A proline in a helical part of the target, an antibiotic biosynthesis monooxygenase family protein from Actinomycetes, marked the site where a 123-residue nanobody was modelled to sit. All structures and binding effects described here were computed, and none was measured.

Target sequence: MLVDGGWSAGPAEPRFPEADDGGNMITEIVTMDVRLGAEEAFSSAFGEVCGLLLVSVGCRSVKLVRGVEDPSRFVAIVEWDSVESSVKNFVDTVRYMAFAARLMPYFVQDPLVEHFDDQLA

Starting nanobody, numbered sequentially rather than by an antibody scheme: QVQLVESGGGLAKPGGSLRLSCVATGTVENVLNKGWYRQAPGKDRELVAEITPDGDTLYADSVKGRFTISRDDAKNAVYLQMSDLKSEDTAVYYCNIRSLAPPGQPFRSGNYWGQGTRVTVSS

Folding the sequences together gives this model.
């Protein structure tokens, strides 16, 4: 996995960028395609476990939105102090495992997770 | 290494019943959905039934009301009770267990597959 102190040619590079630029928050966008007919159950399940995310050090907010054009598509919009804080204080914890285990049974495919710097700050 | 061992396939008459069993050898960590898929000659593998950790089920339309999936996580098992069998149910049936990947790749999952057990329904 790690070839030169942090990166490999495979999937490792795209998910966890370098430490942030010191002060801008990071917007995490999680795109989820939910099984047809399970949308209400998923939304309820998200409500049950979103506290696991919100108590993480560096997590500022979470919003779950549902597609108007495609009601089986959901997007979680999560604001973090940094990508590093999201990894250290959530992804690497047992809270992430509980969160993911509760939600992933609803997905038709693995979600897409992306991170964005605020360009207008 | 985890292996899925299927049993219970075989020959049945139309209207008959079979019960498929699948047991995982070893420990499968972070188990999500378990399921049964089938592949008839010349066709793509298709979902037959799936069950979540909470017990919610999903069935292919062609088997609704005739097949019942269940799981026993303490025994590392998933079952398919097949009733009112039809010739169209003839296929190789595959057990599937989906699990959550380690945290280095958040929200990634993987699949374990069995070798398949043949079900033949003929008069």
């Amino acid at each position: 996995m790690l070839v030169d102190g942090g990166w490999s040619a495979g999937p490792a590079e795209p998910r966890f960028p370098e430490a942030d630029d010191g002060g801008n928050m990071i917007t995490e966008i999680v795109t989820m395609d939910v099984r047809l007919g399970a949308e209400e159950a998923f939304s309820s399940a998200f409500g049950e476990v979103c506290g696991l995310l919100l108590v993480s050090v560096g997590c500022r907010s979470v919003k779950l939105v549902r597609g108007v054009e495609d009601p089986s598509r959901f997007v979680a919009i999560v604001e973090w102090d940094s990508v590093e804080s999201s990894v250290k204080n959530f992804v690497d914890t047992v809270r992430y495992m509980a969160f993911a285990a509760r939600l992933m049974p609803y997905f038709v495919q693995d979600p897409l997770v992306e991170h964005f710097d605020d360009q207008l700050a | 290494q985890v292996q899925l061992v299927e049993s219970g396939g075989g020959l049945a008459k139309p209207g008959g019943s079979l019960r498929l069993s699948c047991v995982a050898t070893g420990t499968v960590e972070n188990v999500l959905n378990k399921g049964w898929y089938r592949q008839a000659p010349g066709k793509d593998r298709e979902l037959v039934a799936e069950i979540t950790p909470d017990g919610d089920t999903l069935y292919a339309d062609s088997v609704k009301g005739r097949f019942t999936i269940s799981r026993d996580d303490a025994k590392n098992a998933v079952y398919l009770q097949m009733s009112d069998l039809k010739s169209e149910d003839t296929a190789v049936y595959y057990c599937n267990i989906r699990s959550l990947a380690p945290p280095g790749q958040p929200f990634r999952s993987g699949n374990y597959w069995g070798q398949g057990t043949r079900v033949t329904v003929s008069s």

That proline, target Pro105, was surrounded by binder Leu32 and Asn33 of CDR1 and Thr52 and Pro53 of CDR2. Binder Glu50 and Asp54 formed salt bridges with target Arg35 and Arg102, respectively, while CDR3 covered a largely nonpolar patch around target Met104. Each round modified the best design so far, the incumbent, and was compared with it.

Following Asn30→Lys and Ser109→Asn in round 1, the complex showed greatly impaired predicted binding. Binder Asn30 had only grazed target Met97, whereas Ser109 in CDR3 had hydrogen-bonded to target Asp110 through both backbone and side chain. The variant had no reliable pose, and neither substitution could be blamed individually.

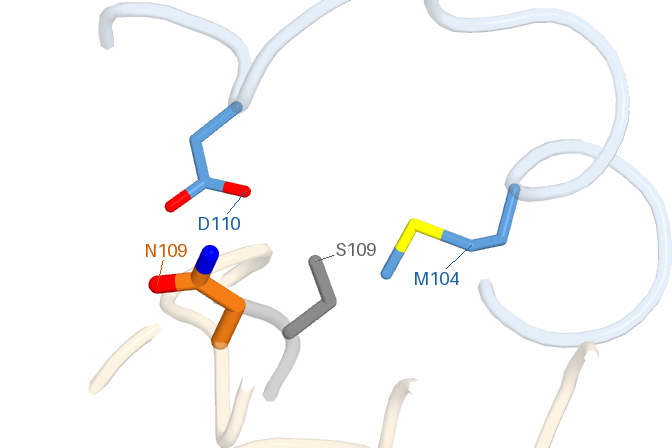
Binder Ser109→Asn beside target Met104 and Asp110, with the old side chain gray, the new one orange and target residues blue. Each close-up shows one of several predicted models, with close polar atoms joined by dashes; only those that persist from model to model count as bonds in the text.

In round 2, the modelled hold of the Leu32→Phe, Phe107→Ile variant was far looser than the incumbent's. Binder Leu32 had rested on target Pro105, and binder Phe107 had hydrogen-bonded through its backbone to target Tyr96 while contacting Tyr96, Phe99, Ala100, Met104 and Pro111. No dependable pose emerged. Added bulk in CDR1, loss of the CDR3 ring, or both may have been responsible.

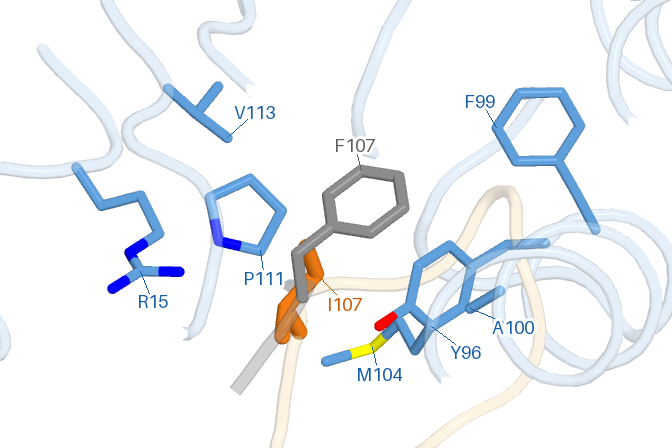
Phe107→Ile, laid onto the earlier pose, near target Tyr96, Phe99, Met104 and Pro111.

Given Gly104→Ser and Pro106→Phe in round 3, predicted binding dropped steeply. In CDR3, Ser104 brushed target Val91 and Asp92 instead of Arg15. Phe106 kept the proline's contact with target Val91 but exchanged Phe16 and Tyr96 for Val113. The binder shifted, and although its Phe107 reached target Val30, the Leu32–Pro105, Asp54–Arg102 and Phe107–Tyr96 binder–target contacts were lost, suggesting that the altered loop unseated distant anchors.

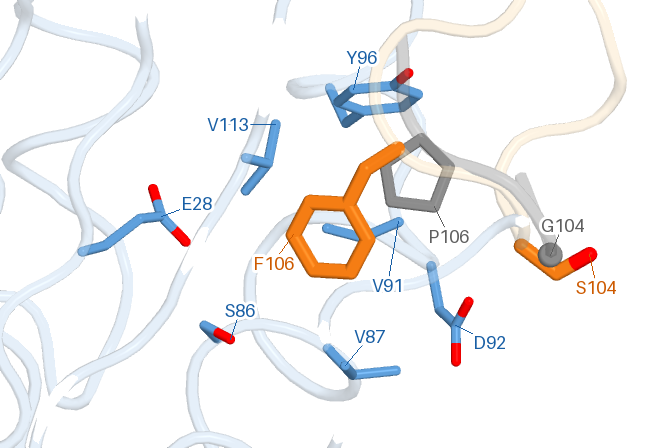
Pro106→Phe and Gly104→Ser near target Val91, Asp92, Tyr96 and Val113.

For Phe107→Leu with Arg108→Glu in round 4, the computed binding outlook was strongly negative. The pair removed the binder's aromatic ring from the nonpolar patch and put an acid where Arg108 had formed a salt bridge with target Asp110. Poorer filling and charge repulsion were both plausible, but the model could not place the variant with confidence.

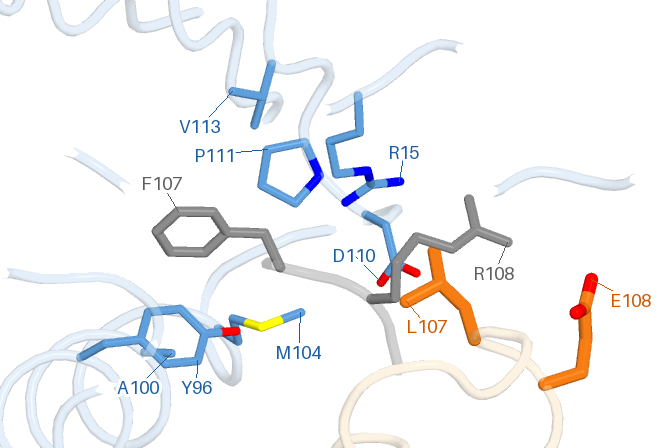
Phe107→Leu and Arg108→Glu, laid onto the earlier pose, near target Tyr96, Met104 and Asp110.

For the Pro106→Ile variant of round 5, predicted binding persisted essentially unchanged. The isoleucine retained target Val91 and Tyr96 but not Phe16, and a shift in pose brought binder Phe107 against target Val30 and Val113. Proline thus appeared dispensable here, though the starting design remained the incumbent.

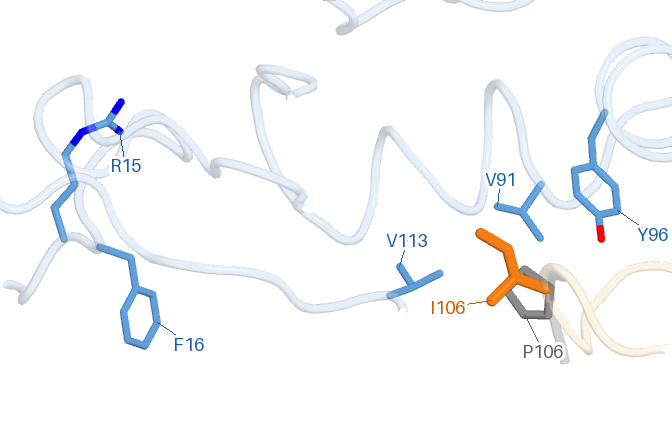
Pro106→Ile near target Phe16, Val91 and Tyr96.

When Asn30→Trp and Leu32→Met were made in round 6, binding was expected to be poorer. Both larger CDR1 side chains gained contact, Trp30 settling on target Met97 and Met32 reaching Met104 as well as Pro105. In CDR3, Phe107 gained target Val113 but lost Ala100, and Pro106 left target Tyr96. The gains in one loop may have disturbed the fit of the other.

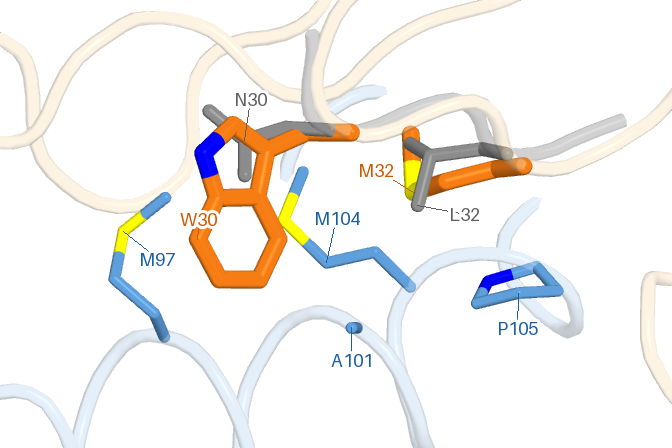
Leu32→Met and Asn30→Trp near target Met97, Met104 and Pro105.

Following Leu32→Val and Gly104→Ile in round 7, modelled binding was severely impaired. Valine shortened the side chain that had met target Pro105, and isoleucine replaced a flexible glycine that had merely skimmed target Arg15. Without a credible pose, lost reach could not be distinguished from loop strain.

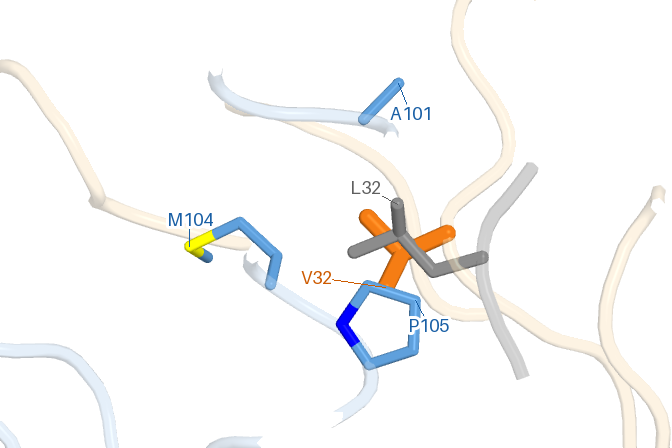
Leu32→Val near target Ala101, Met104 and Pro105.

In round 8, the predicted hold of the Asp54→Arg, Phe107→Trp variant was firmer. Binder Trp107 preserved the backbone hydrogen bond to target Tyr96 and most of the earlier packing, trading Ala100 for Val113. Binder Arg54 gave up the salt bridge and lay against target Arg102 despite their like charges. The broader ring may have filled the patch better, and arginines can stack, but neither substitution was tested alone. Both were carried forward.

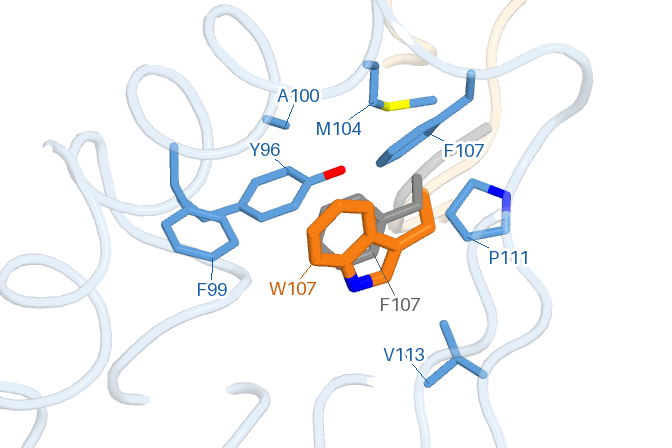
Phe107→Trp among target Tyr96, Phe99, Met104, Pro111 and Val113.

Given Leu32→Ser and Ser109→Thr in round 9, computed binding fell sharply. Binder Leu32, by then touching target Ala101 as well as Pro105, became small and polar, while threonine added a methyl group beside the hydroxyl that had bonded to target Asp110. No trustworthy pose was found, leaving the cause unresolved.

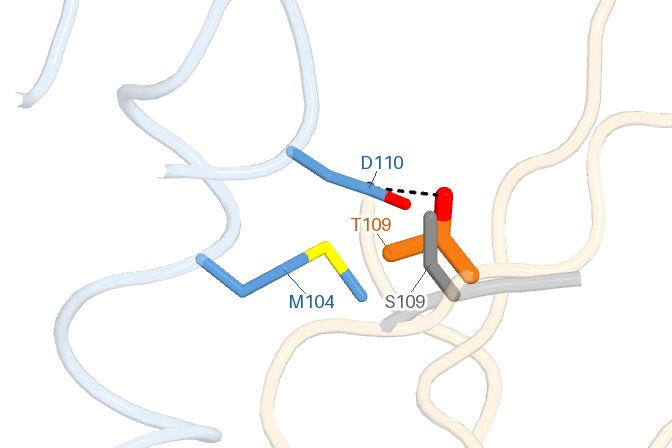
Ser109→Thr near target Met104 and Asp110.

For Leu32→Tyr in round 10, the predicted outlook was strongly negative. The leucine had fitted against target Ala101 and Pro105, whereas the tyrosine variant could not be reliably positioned. This single substitution suggested that an aromatic ring was too bulky here, consistent with round 2.

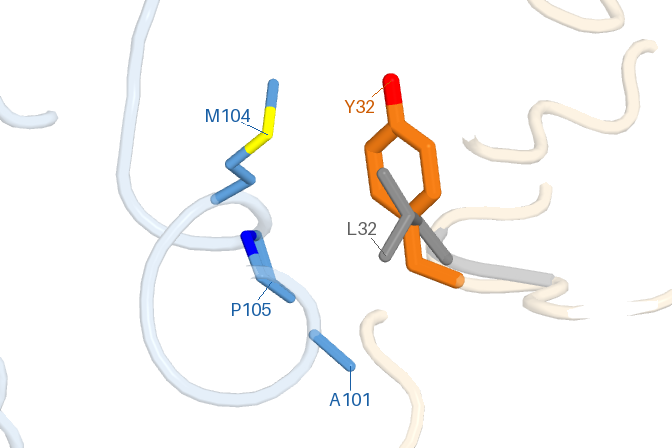
Leu32→Tyr, laid onto the earlier pose, near target Ala101, Met104 and Pro105.

For the Leu58→Phe variant of round 11, predicted binding improved. This CDR2 residue had touched target Arg35 and now also reached Ala38, with a shift in pose. A flat ring can lie along an arginine side chain, which may explain the gain. The variant became the incumbent.

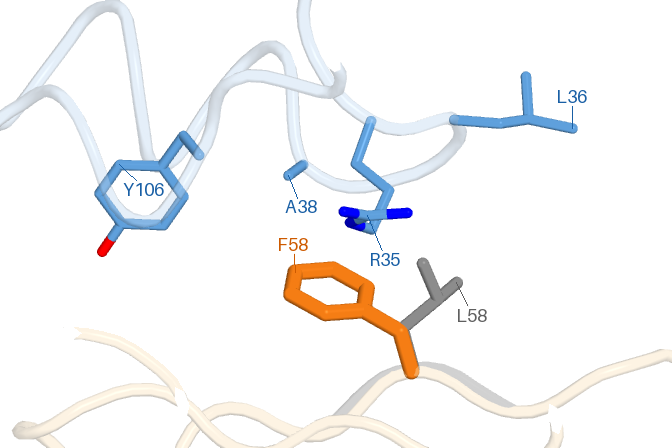
Leu58→Phe near target Arg35 and Ala38, with the old binder laid onto the new pose.

When Tyr112→His was made in round 12, binding was expected to be comparable. Although the pose moved, neither side chain at this CDR3 position touched the target consistently, which probably accounted for the indifference. Tyr112 was retained.

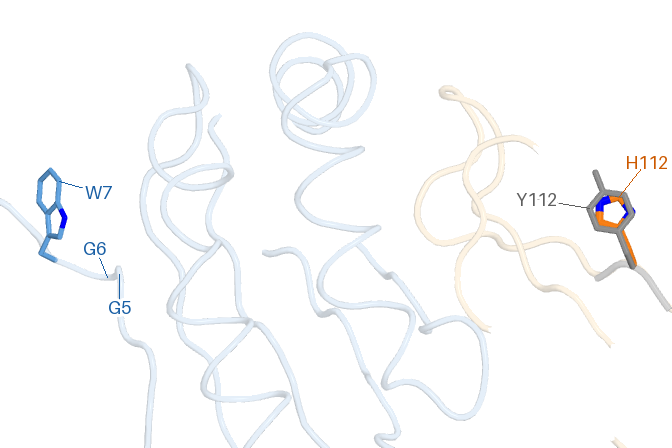
Tyr112→His with target Gly5, Gly6 and Trp7.

Following Leu100→Gly in round 13, modelled binding was impaired. The CDR3 leucine had covered target Met97, Ala100 and Met104, but glycine scarcely reached Met104. As the pose shifted, binder Leu32 moved from target Ala101 and Pro105 to Met104. New contacts from binder Arg98 to the target Pro105 backbone and from binder Pro106 to target Tyr96 apparently did not offset the lost nonpolar cover.

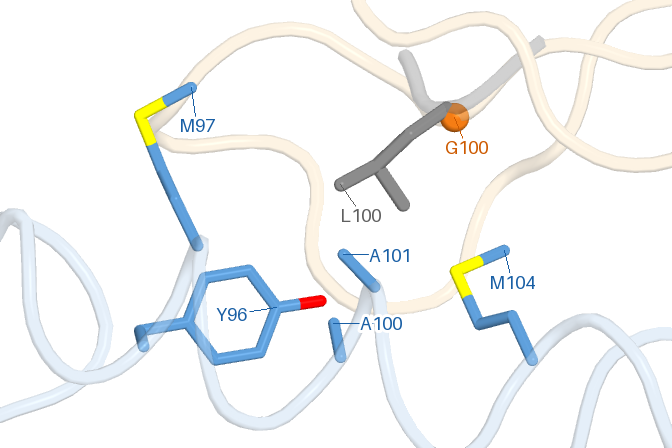
Leu100→Gly near target Met97, Ala100 and Met104.

In round 14, the predicted hold of the Asn33→Ile, Ser99→Gly variant was far looser. Binder Asn33 had both touched target Pro105 and hydrogen-bonded to its backbone, a bond that an isoleucine side chain cannot form. Binder Ser99 had no lasting target contact, but glycine could have loosened CDR3. No convincing pose remained to separate these effects.

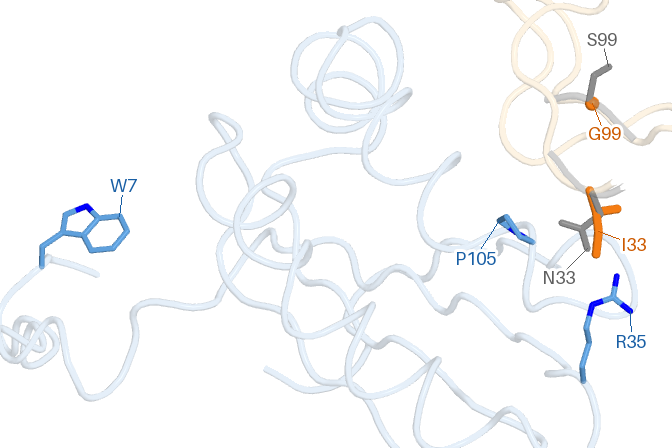
Asn33→Ile and Ser99→Gly with target Trp7, Arg35 and Pro105.

Given Asp56→Glu and Gly110→Asp in round 15, computed binding rose. In CDR2, the longer Glu56 kept the hydrogen bond to target Tyr106 and added packing against it, and the pose shifted. Binder position 110 made no persistent contact before or after. The extra reach of glutamate offered a plausible explanation, though an indirect effect on CDR3 could not be excluded. Both substitutions were kept.

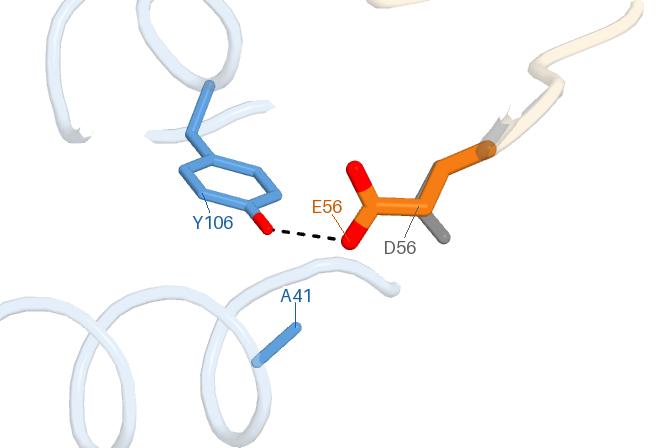
Asp56→Glu near target Ala41 and Tyr106.

For Leu32→Ile in round 16, the predicted outlook was neutral. Isoleucine stayed on target Pro105 and exchanged Ala101 for Met104, suggesting that an aliphatic side chain of equal size served about as well. The incumbent stood.

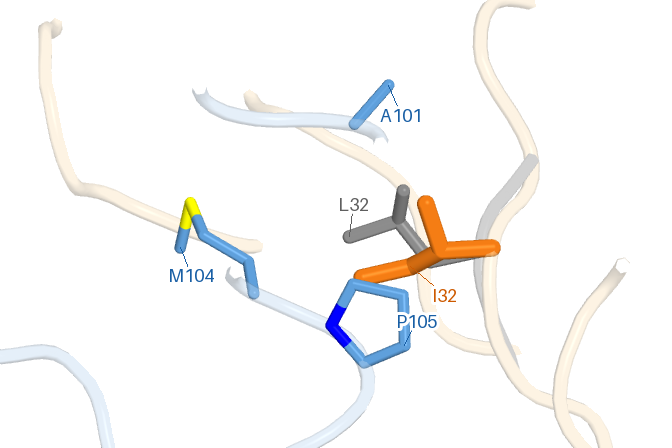
Leu32→Ile near target Ala101, Met104 and Pro105.

The best design overall was that of round 15, carrying Asp54→Arg, Asp56→Glu, Leu58→Phe, Phe107→Trp and Gly110→Asp. Its interface was modelled with confidence, and it was predicted to bind far better than the starting nanobody.

Final sequence: QVQLVESGGGLAKPGGSLRLSCVATGTVENVLNKGWYRQAPGKDRELVAEITPRGETFYADSVKGRFTISRDDAKNAVYLQMSDLKSEDTAVYYCNIRSLAPPGQPWRSDNYWGQGTRVTVSS

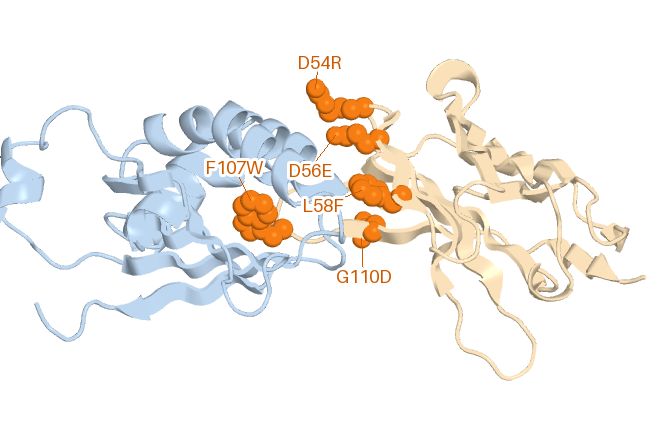
The whole final complex, with the target pale blue, the binder pale orange and side chains differing from the start as orange spheres.

The predictions favored nonpolar cover of the target surface from Tyr96 to Pro105, supplied by a large aromatic at binder position 107, leucine at 100 and leucine or isoleucine at 32. In CDR2, they favored phenylalanine at 58 against target Arg35 and, with evidence only from paired substitutions, glutamate at 56 against target Tyr106. The best design also retained polar anchors from binder Asn33, Glu50, Arg98 and Ser109 to target Pro105, Arg35, Met104 and Asp110, respectively, though none was tested alone. The salt bridge to target Arg102 appeared expendable, and binder positions 106 and 112 tolerated isoleucine and histidine, respectively. The clearest choices to avoid were tyrosine at 32 and glycine at 100. Paired substitutions further cautioned against shrinking residue 32, removing the ring at 107, or replacing binder Asn33, Gly104, Arg108 or Ser109.